# Fitting a nanobody to a Rhodococcus DUF952 protein

The starting design is a nanobody that sits against a helix and nearby loops of its target, a DUF952 domain-containing protein from Rhodococcus. All structures and binding outcomes here are computed, not measured.

Target: MNECIFHVALADDWEGAQRFGEYEGSTRAKTLDQVGFVHAATAGDLEHVLATVYGDLRLPLVVVVVDQDALLAAGVSIRWDERNPSPPGADTRVHRILGAIPLDPDIVLDVLPIEEVGGEWLVPDVSAYTLRDTSR

Starting nanobody: QVQLQESGGGLVQAGGSLRLSCAASERIFSFDSIGWYRQAPGKEREFVATIRSDGRTYYADSVKGRFTISRDNAKNTVYLQMNSLKPEDTAVYYCAALDEDDGDFVFYWGQGTQVTVSS

Predicted starting complex, target first:
């Protein structure tokens, strides 16, 4: 079972990455070199991240859908960490991609525009890429 | 160390109201946002509402118009006023804060408070 993770990118940064075959951006307008990693969220955290980190930003954004297993197989490590002890059964939501994201269709499964409606970012439908509680 | 403590949960009839509180060990405007998630048995944790340090509020579609998030900086507390409650709102509600520092995201979680809405 493979869980996709989701990176919020400036649309212009993602478009620019096409020329190099890999994405070296990070949070907002910062780069991988400046931050040390590319942040990714689970589907459940996207709305909170958009509201908090990008809520005042008025530049076009996209959600980049990343296959974790494919990214790891390409040699890019992923780490995550629990910043505060979670209650039993709770899970961390912060994924750190420790390198550039190759623009390989086996790794980057989709790139979804994020609409702004009424001054808020509207999370695109990513349900096709989330783990489903249907077989458990 | 950041600590978040929820209170105000309980049992309520459908159509009723509850107010949840989240007390923080640090000044609440020092987080980029602080708000609420919920998790029902057998379901994924879902975003409910958050208030940013600049005072802007955001709500999940499922609660818009029924829930109101607010804060009292002097009491270092964030509130979730829940009106017109439905059985579907039954869940453990978690206070959650998000802090972005130099491109890094940090989440802090409370221990949760149970809200049960009976039909």

Numbering runs sequentially along each chain. The binder's Ser33, Tyr37, Phe47, Thr50 and Leu98 surround target His48 on the helix, while its CDR3 loop reaches target Lys30, His39, Arg83 and Arg96. Each mutant edits the incumbent, the best binder so far.

## The helix face and the CDR3 contacts

Problem: Binder Tyr58 rests on target Ala51 and Glu120, Leu98 on target His48, Val49 and Thr52, and Val106 on target Arg83. What does Y58F + L98V + V106Y do?

Solution: Predicted affinity is lower, and no reliable pose emerges. Shortening Leu98 may loosen the helix packing, though no edit is isolated.

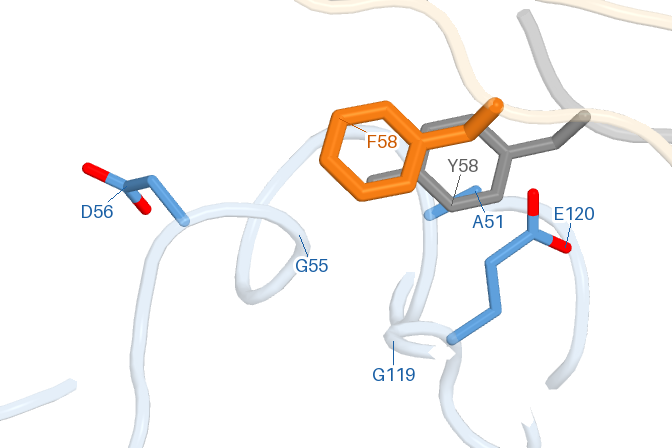
Y58F near target Ala51 and Glu120, with the old side chain gray, the new orange and target residues blue. These views use one predicted model apiece and draw its polar contacts as dashes; only those that persist from model to model count as bonds in the text.

Problem: Binder Ser33 in CDR1 hydrogen-bonds to target His48 and Thr52, while binder Ser53 has no steady partner. How does S33A + S53R fare?

Solution: It is inferior by the score, and its placement is uncertain. Alanine lacks serine's hydrogen-bonding hydroxyl, a plausible cost.

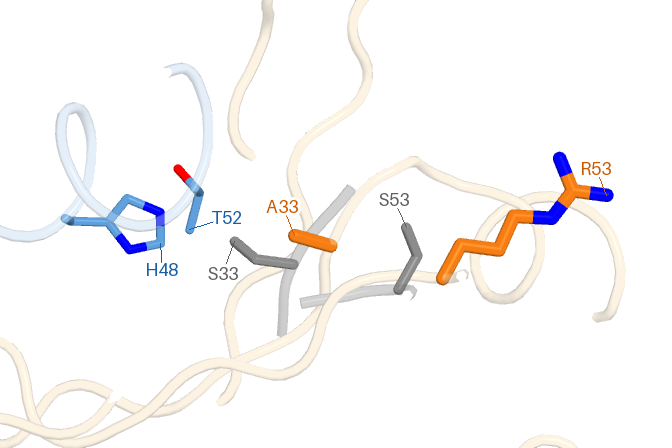
S33A + S53R with target His48 and Thr52.

Problem: Binder Asp104 forms salt bridges with target Arg83 and Arg96, and Phe107 lies against target Asp45 and Val94. What follows from D104N + F107R?

Solution: The pair is predicted to impair binding and yields no trustworthy pose. Removing an acid and adding a base probably suits this arginine-rich patch poorly.

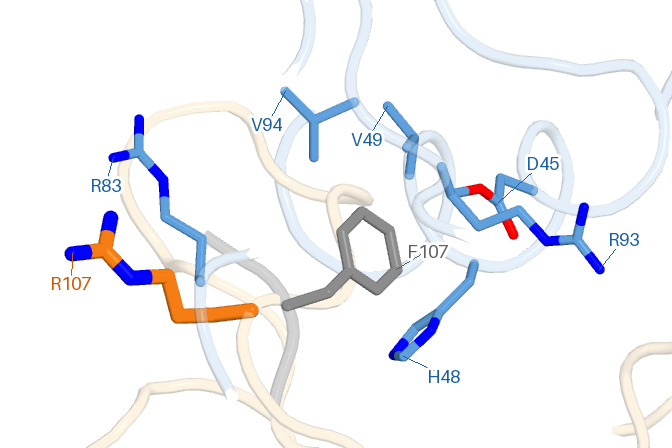
F107R overlaid on the earlier pose, near target Asp45, Arg83 and Val94.

Problem: Binder Phe105 nestles among target Thr27, His39, Val49, Val53 and Val94, and Val106 meets target Arg83. What about F105Q + V106E?

Solution: The mutant is less likely to bind, by the model, and its contacts are unresolved. Two polar replacements may sacrifice hydrophobic packing.

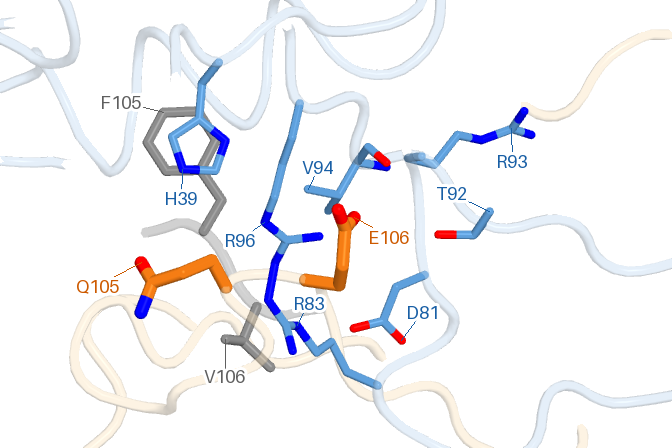
F105Q + V106E overlaid on the earlier pose, near target His39, Arg83 and Val94.

Problem: S33A + V106L + F107I alters the serine bonded to target His48, the valine on target Arg83 and the ring on target Val94. How does it compare?

Solution: It is inferior by the score, without a dependable pose. Both mutants containing S33A lose, which suggests, without proving, that the hydroxyl matters.

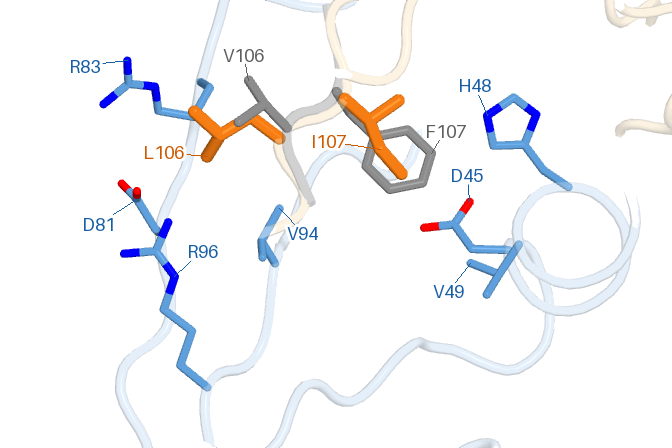
V106L + F107I near target Asp45, Arg83 and Val94.

Problem: Binder Ser53 makes no lasting contact, whereas Val106 touches target Arg83. What happens with S53R + V106Y?

Solution: Predicted affinity is lower, and the binding mode is unclear. Tyrosine may be too bulky here, or the added arginine may be responsible.

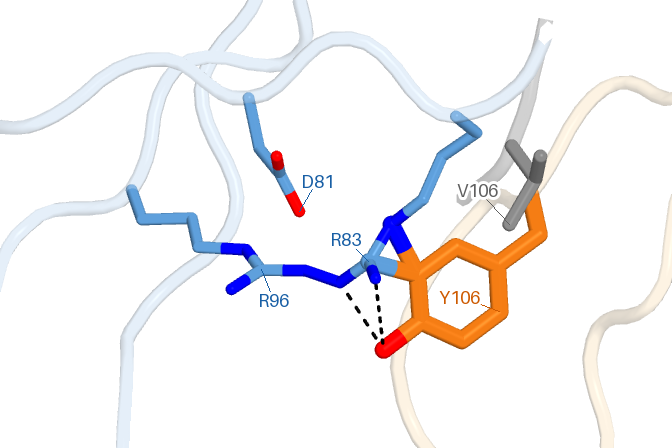
V106Y near target Asp81, Arg83 and Arg96.

Problem: Binder Asp104 pairs with target Arg83 and Arg96, and Val106 leans on the former. How does D104E + V106D perform?

Solution: These edits are predicted to impair binding, leaving no convincing pose. Negative charge alone seems insufficient; side-chain length and nonpolar contact may count too.

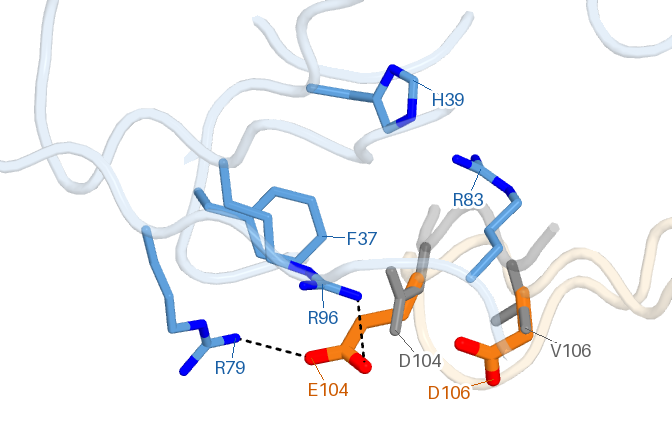
D104E + V106D near target His39, Arg83 and Arg96.

Problem: Binder Ser33 bonds to target His48 and Thr52, and the Gly103 backbone to target Thr27 and His39. What comes of S33L + G103S?

Solution: The mutant is inferior by the score, so the starting design remains the incumbent. No pose is secure, but leucine may crowd the helix, and serine may restrict a turn that glycine allows.

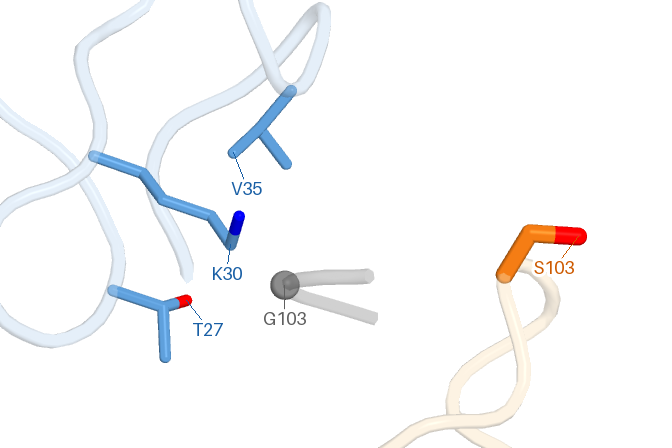
G103S overlaid on the earlier pose, near target Thr27, Lys30 and Val35.

## Around the end of the helix

Problem: Binder Tyr58 covers target Ala51 and Glu120, and Val106 contacts target Arg83. What does Y58W + V106I bring?

Solution: Predicted affinity is higher, and this mutant becomes the incumbent. Trp58 keeps both partners and adds target Gly55, while Ile106 only grazes target Arg83 and Asn84. Extra nonpolar surface may help, but neither edit can take sole credit.

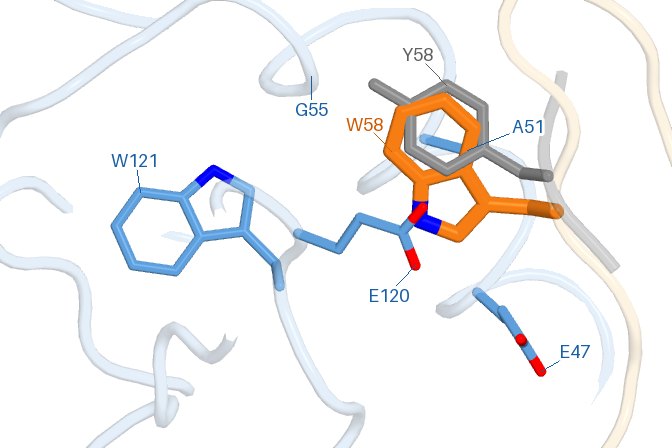
Y58W near target Ala51, Gly55 and Glu120.

Problem: Binder Thr50 hydrogen-bonds to target His48, Leu98 lies along the helix, and Asp102 forms a salt bridge with target Lys30. How does T50S + L98T + D102N fare?

Solution: It is far inferior by the score and cannot be placed reliably. Thinner packing around target His48 and a lost charge pair are both plausible causes.

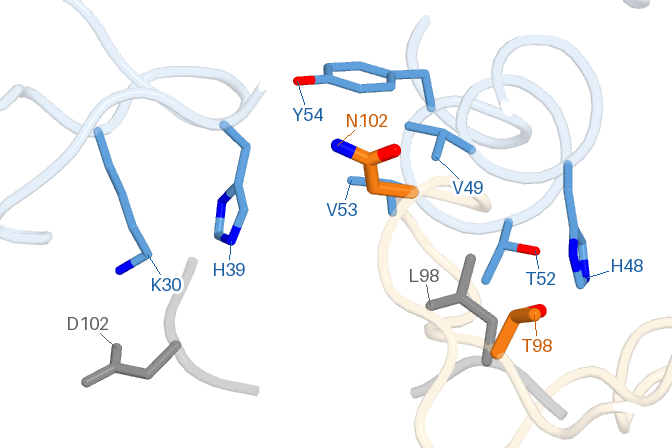
L98T + D102N overlaid on the earlier pose, near target Lys30, His48 and Thr52.

Problem: Binder Glu100 touches target Val53, as does Phe105, whose other partners include target His39, Val49 and Val94. What is the effect of E100I + F105I?

Solution: The pair is predicted to improve binding and is carried forward. Ile100 contacts target Thr52 and Val53, Ile105 retains only target His39 and Val53, and binder Arg45 gains a hydrogen bond to target Thr92. Replacing an acid beside a valine may help, though the contacts do not show whether shrinking residue 105 is useful or merely tolerated.

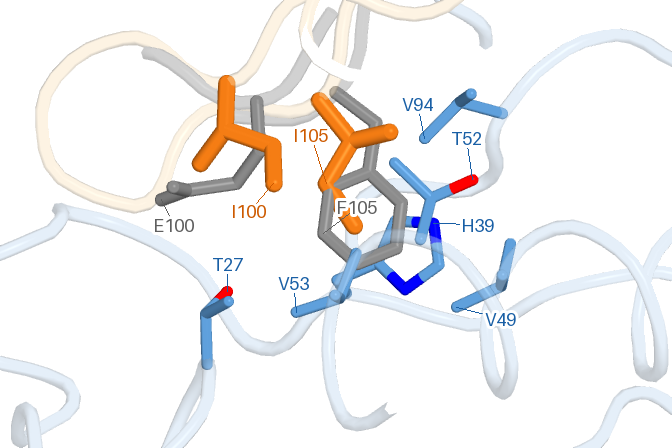
E100I + F105I near target His39, Thr52 and Val53.

## The CDR2 edge and the CDR3 loop

Problem: Binder Arg52 bonds to the backbone of target Ala51 and Thr52 and pairs with target Asp56. Binder Asp102 and Gly103 engage target Lys30 and Thr27, respectively. What about R52H + D102E + G103L?

Solution: Predicted affinity is much lower, with no credible pose. Histidine probably cannot match arginine's reach and charge, and the other edits may distort CDR3.

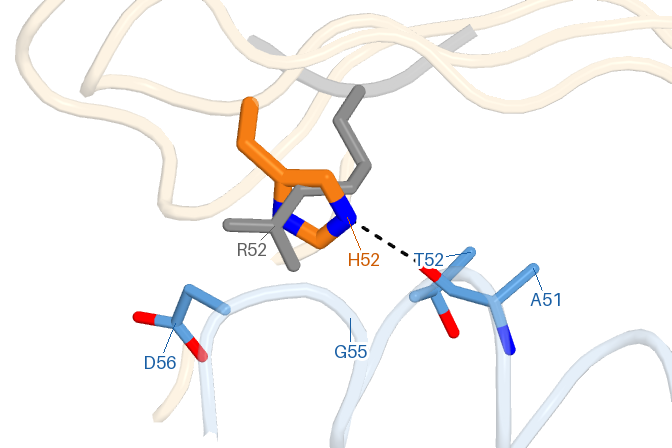
R52H near target Ala51, Thr52 and Asp56.

Problem: Binder Arg56 bonds to the backbone of target Gly55 and Gly119 but lies near the like-charged target Arg58. Binder Phe107 covers target Asp45, Val49 and Val94. How does R56H + F107N compare?

Solution: By the model, it is less likely to bind. His56 has no steady partner, Asn107 keeps only target Val94, and framework contacts with target Ser86 and Thr92 disappear. Losing the broad nonpolar ring is a likely cost.

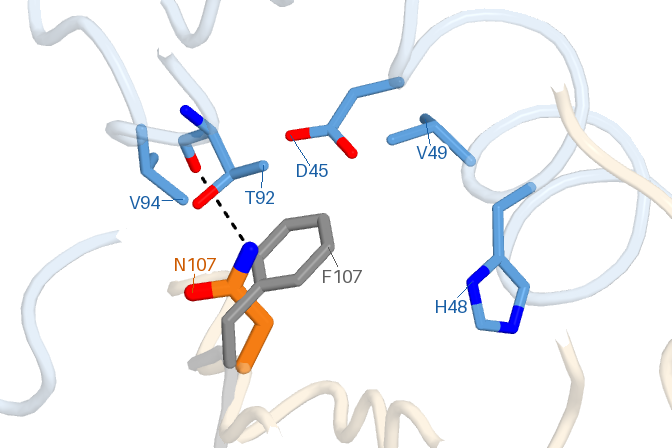
F107N near target Asp45, Val49 and Val94.

Problem: Binder Arg56 bonds to target Gly55 and Gly119, Trp58 touches target Ala51, Gly55 and Glu120, and binder Asp99 has no regular partner. What does R56N + W58Y + D99E do?

Solution: The mutant is superior by the score and takes over as incumbent. Neither Asn56 nor Glu99 makes steady contact, and Tyr58 gives up target Gly55, so no new contact explains the gain. Less repulsion from target Arg58 is possible; if so, F107N may have masked similar relief from R56H.

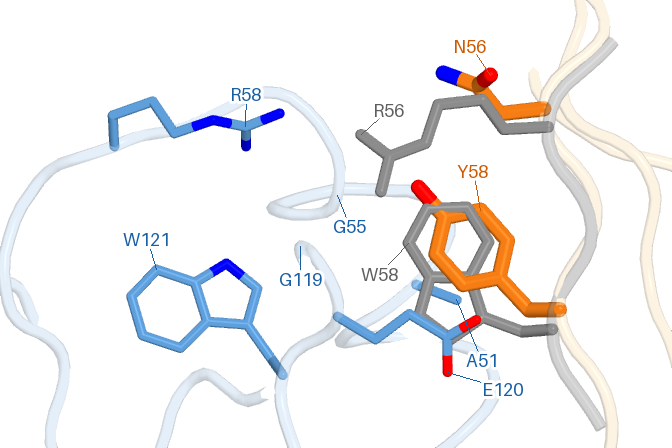
R56N + W58Y near target Ala51, Arg58 and Glu120.

Problem: Binder Asp102 pairs with target Lys30, and Ile105 sits against target His39 and Val53. What follows from D102T + I105F?

Solution: This is predicted to impair binding greatly, and the pose becomes uncertain. Phenylalanine fits in the starting design, so suspicion falls on losing the salt bridge, although the ring may fit less well alongside binder Ile100.

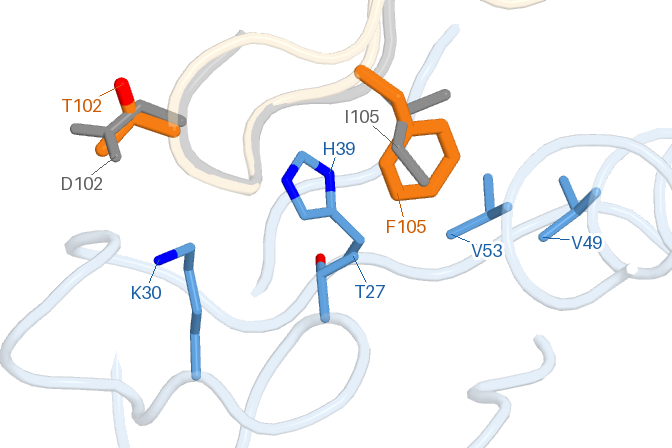
D102T + I105F near target Lys30, His39 and Val53.

Problem: Binder Arg52 engages target Ala51, Thr52 and Asp56, while Ile105 meets target His39 and Val53. How does R52H + I105Y perform?

Solution: It is far inferior by the score. His52 loses the salt bridge to target Asp56 and the hydrogen bond to target Thr52, while Tyr105 gains no partners. Binder Ser33 loses its helix contacts, and binder Asp54 approaches the like-charged target Asp56. A weakened polar network is the likely cause, though either edit could contribute.

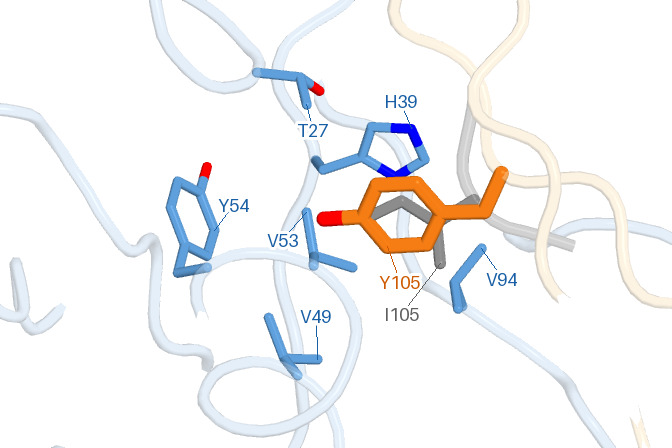
I105Y near target His39 and Val53.

## The whole interface

The best design carries R56N + D99E + E100I + F105I + V106I, with position 58 back at tyrosine. It is far superior to the start by the score, and its interface is predicted with moderate confidence.

Final nanobody: QVQLQESGGGLVQAGGSLRLSCAASERIFSFDSIGWYRQAPGKEREFVATIRSDGNTYYADSVKGRFTISRDNAKNTVYLQMNSLKPEDTAVYYCAALEIDDGDIIFYWGQGTQVTVSS

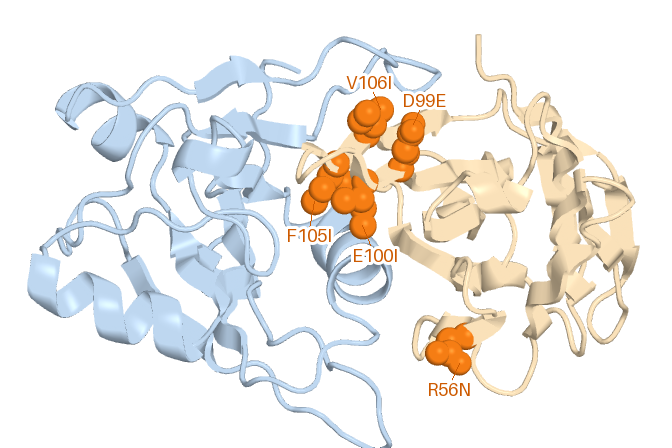
The final complex, with the target pale blue, the binder pale orange and side chains that differ from the start as orange spheres.

Because every mutant combines edits, preferences at single positions remain inferences. Around target His48, the predictions favor hydroxyl groups at binder Ser33, Tyr37 and Thr50, backed by nonpolar Phe47 and Leu98. They also favor keeping three charged anchors: binder Arg52 for target Asp56, binder Asp102 for target Lys30, and binder Asp104 for target Arg83 and Arg96.

Over target Val49, Val53 and Val94, the favored binder presents hydrophobic Ile100, Ile105 and Phe107. It keeps glycine at 103, valine or isoleucine at 106, and tyrosine or tryptophan at 58, while position 56 can be neutral. The predictions argue against removing the Ser33 hydroxyl, neutralizing or resizing the charged anchors, enlarging Gly103, or putting polar side chains at the hydrophobic CDR3 contacts.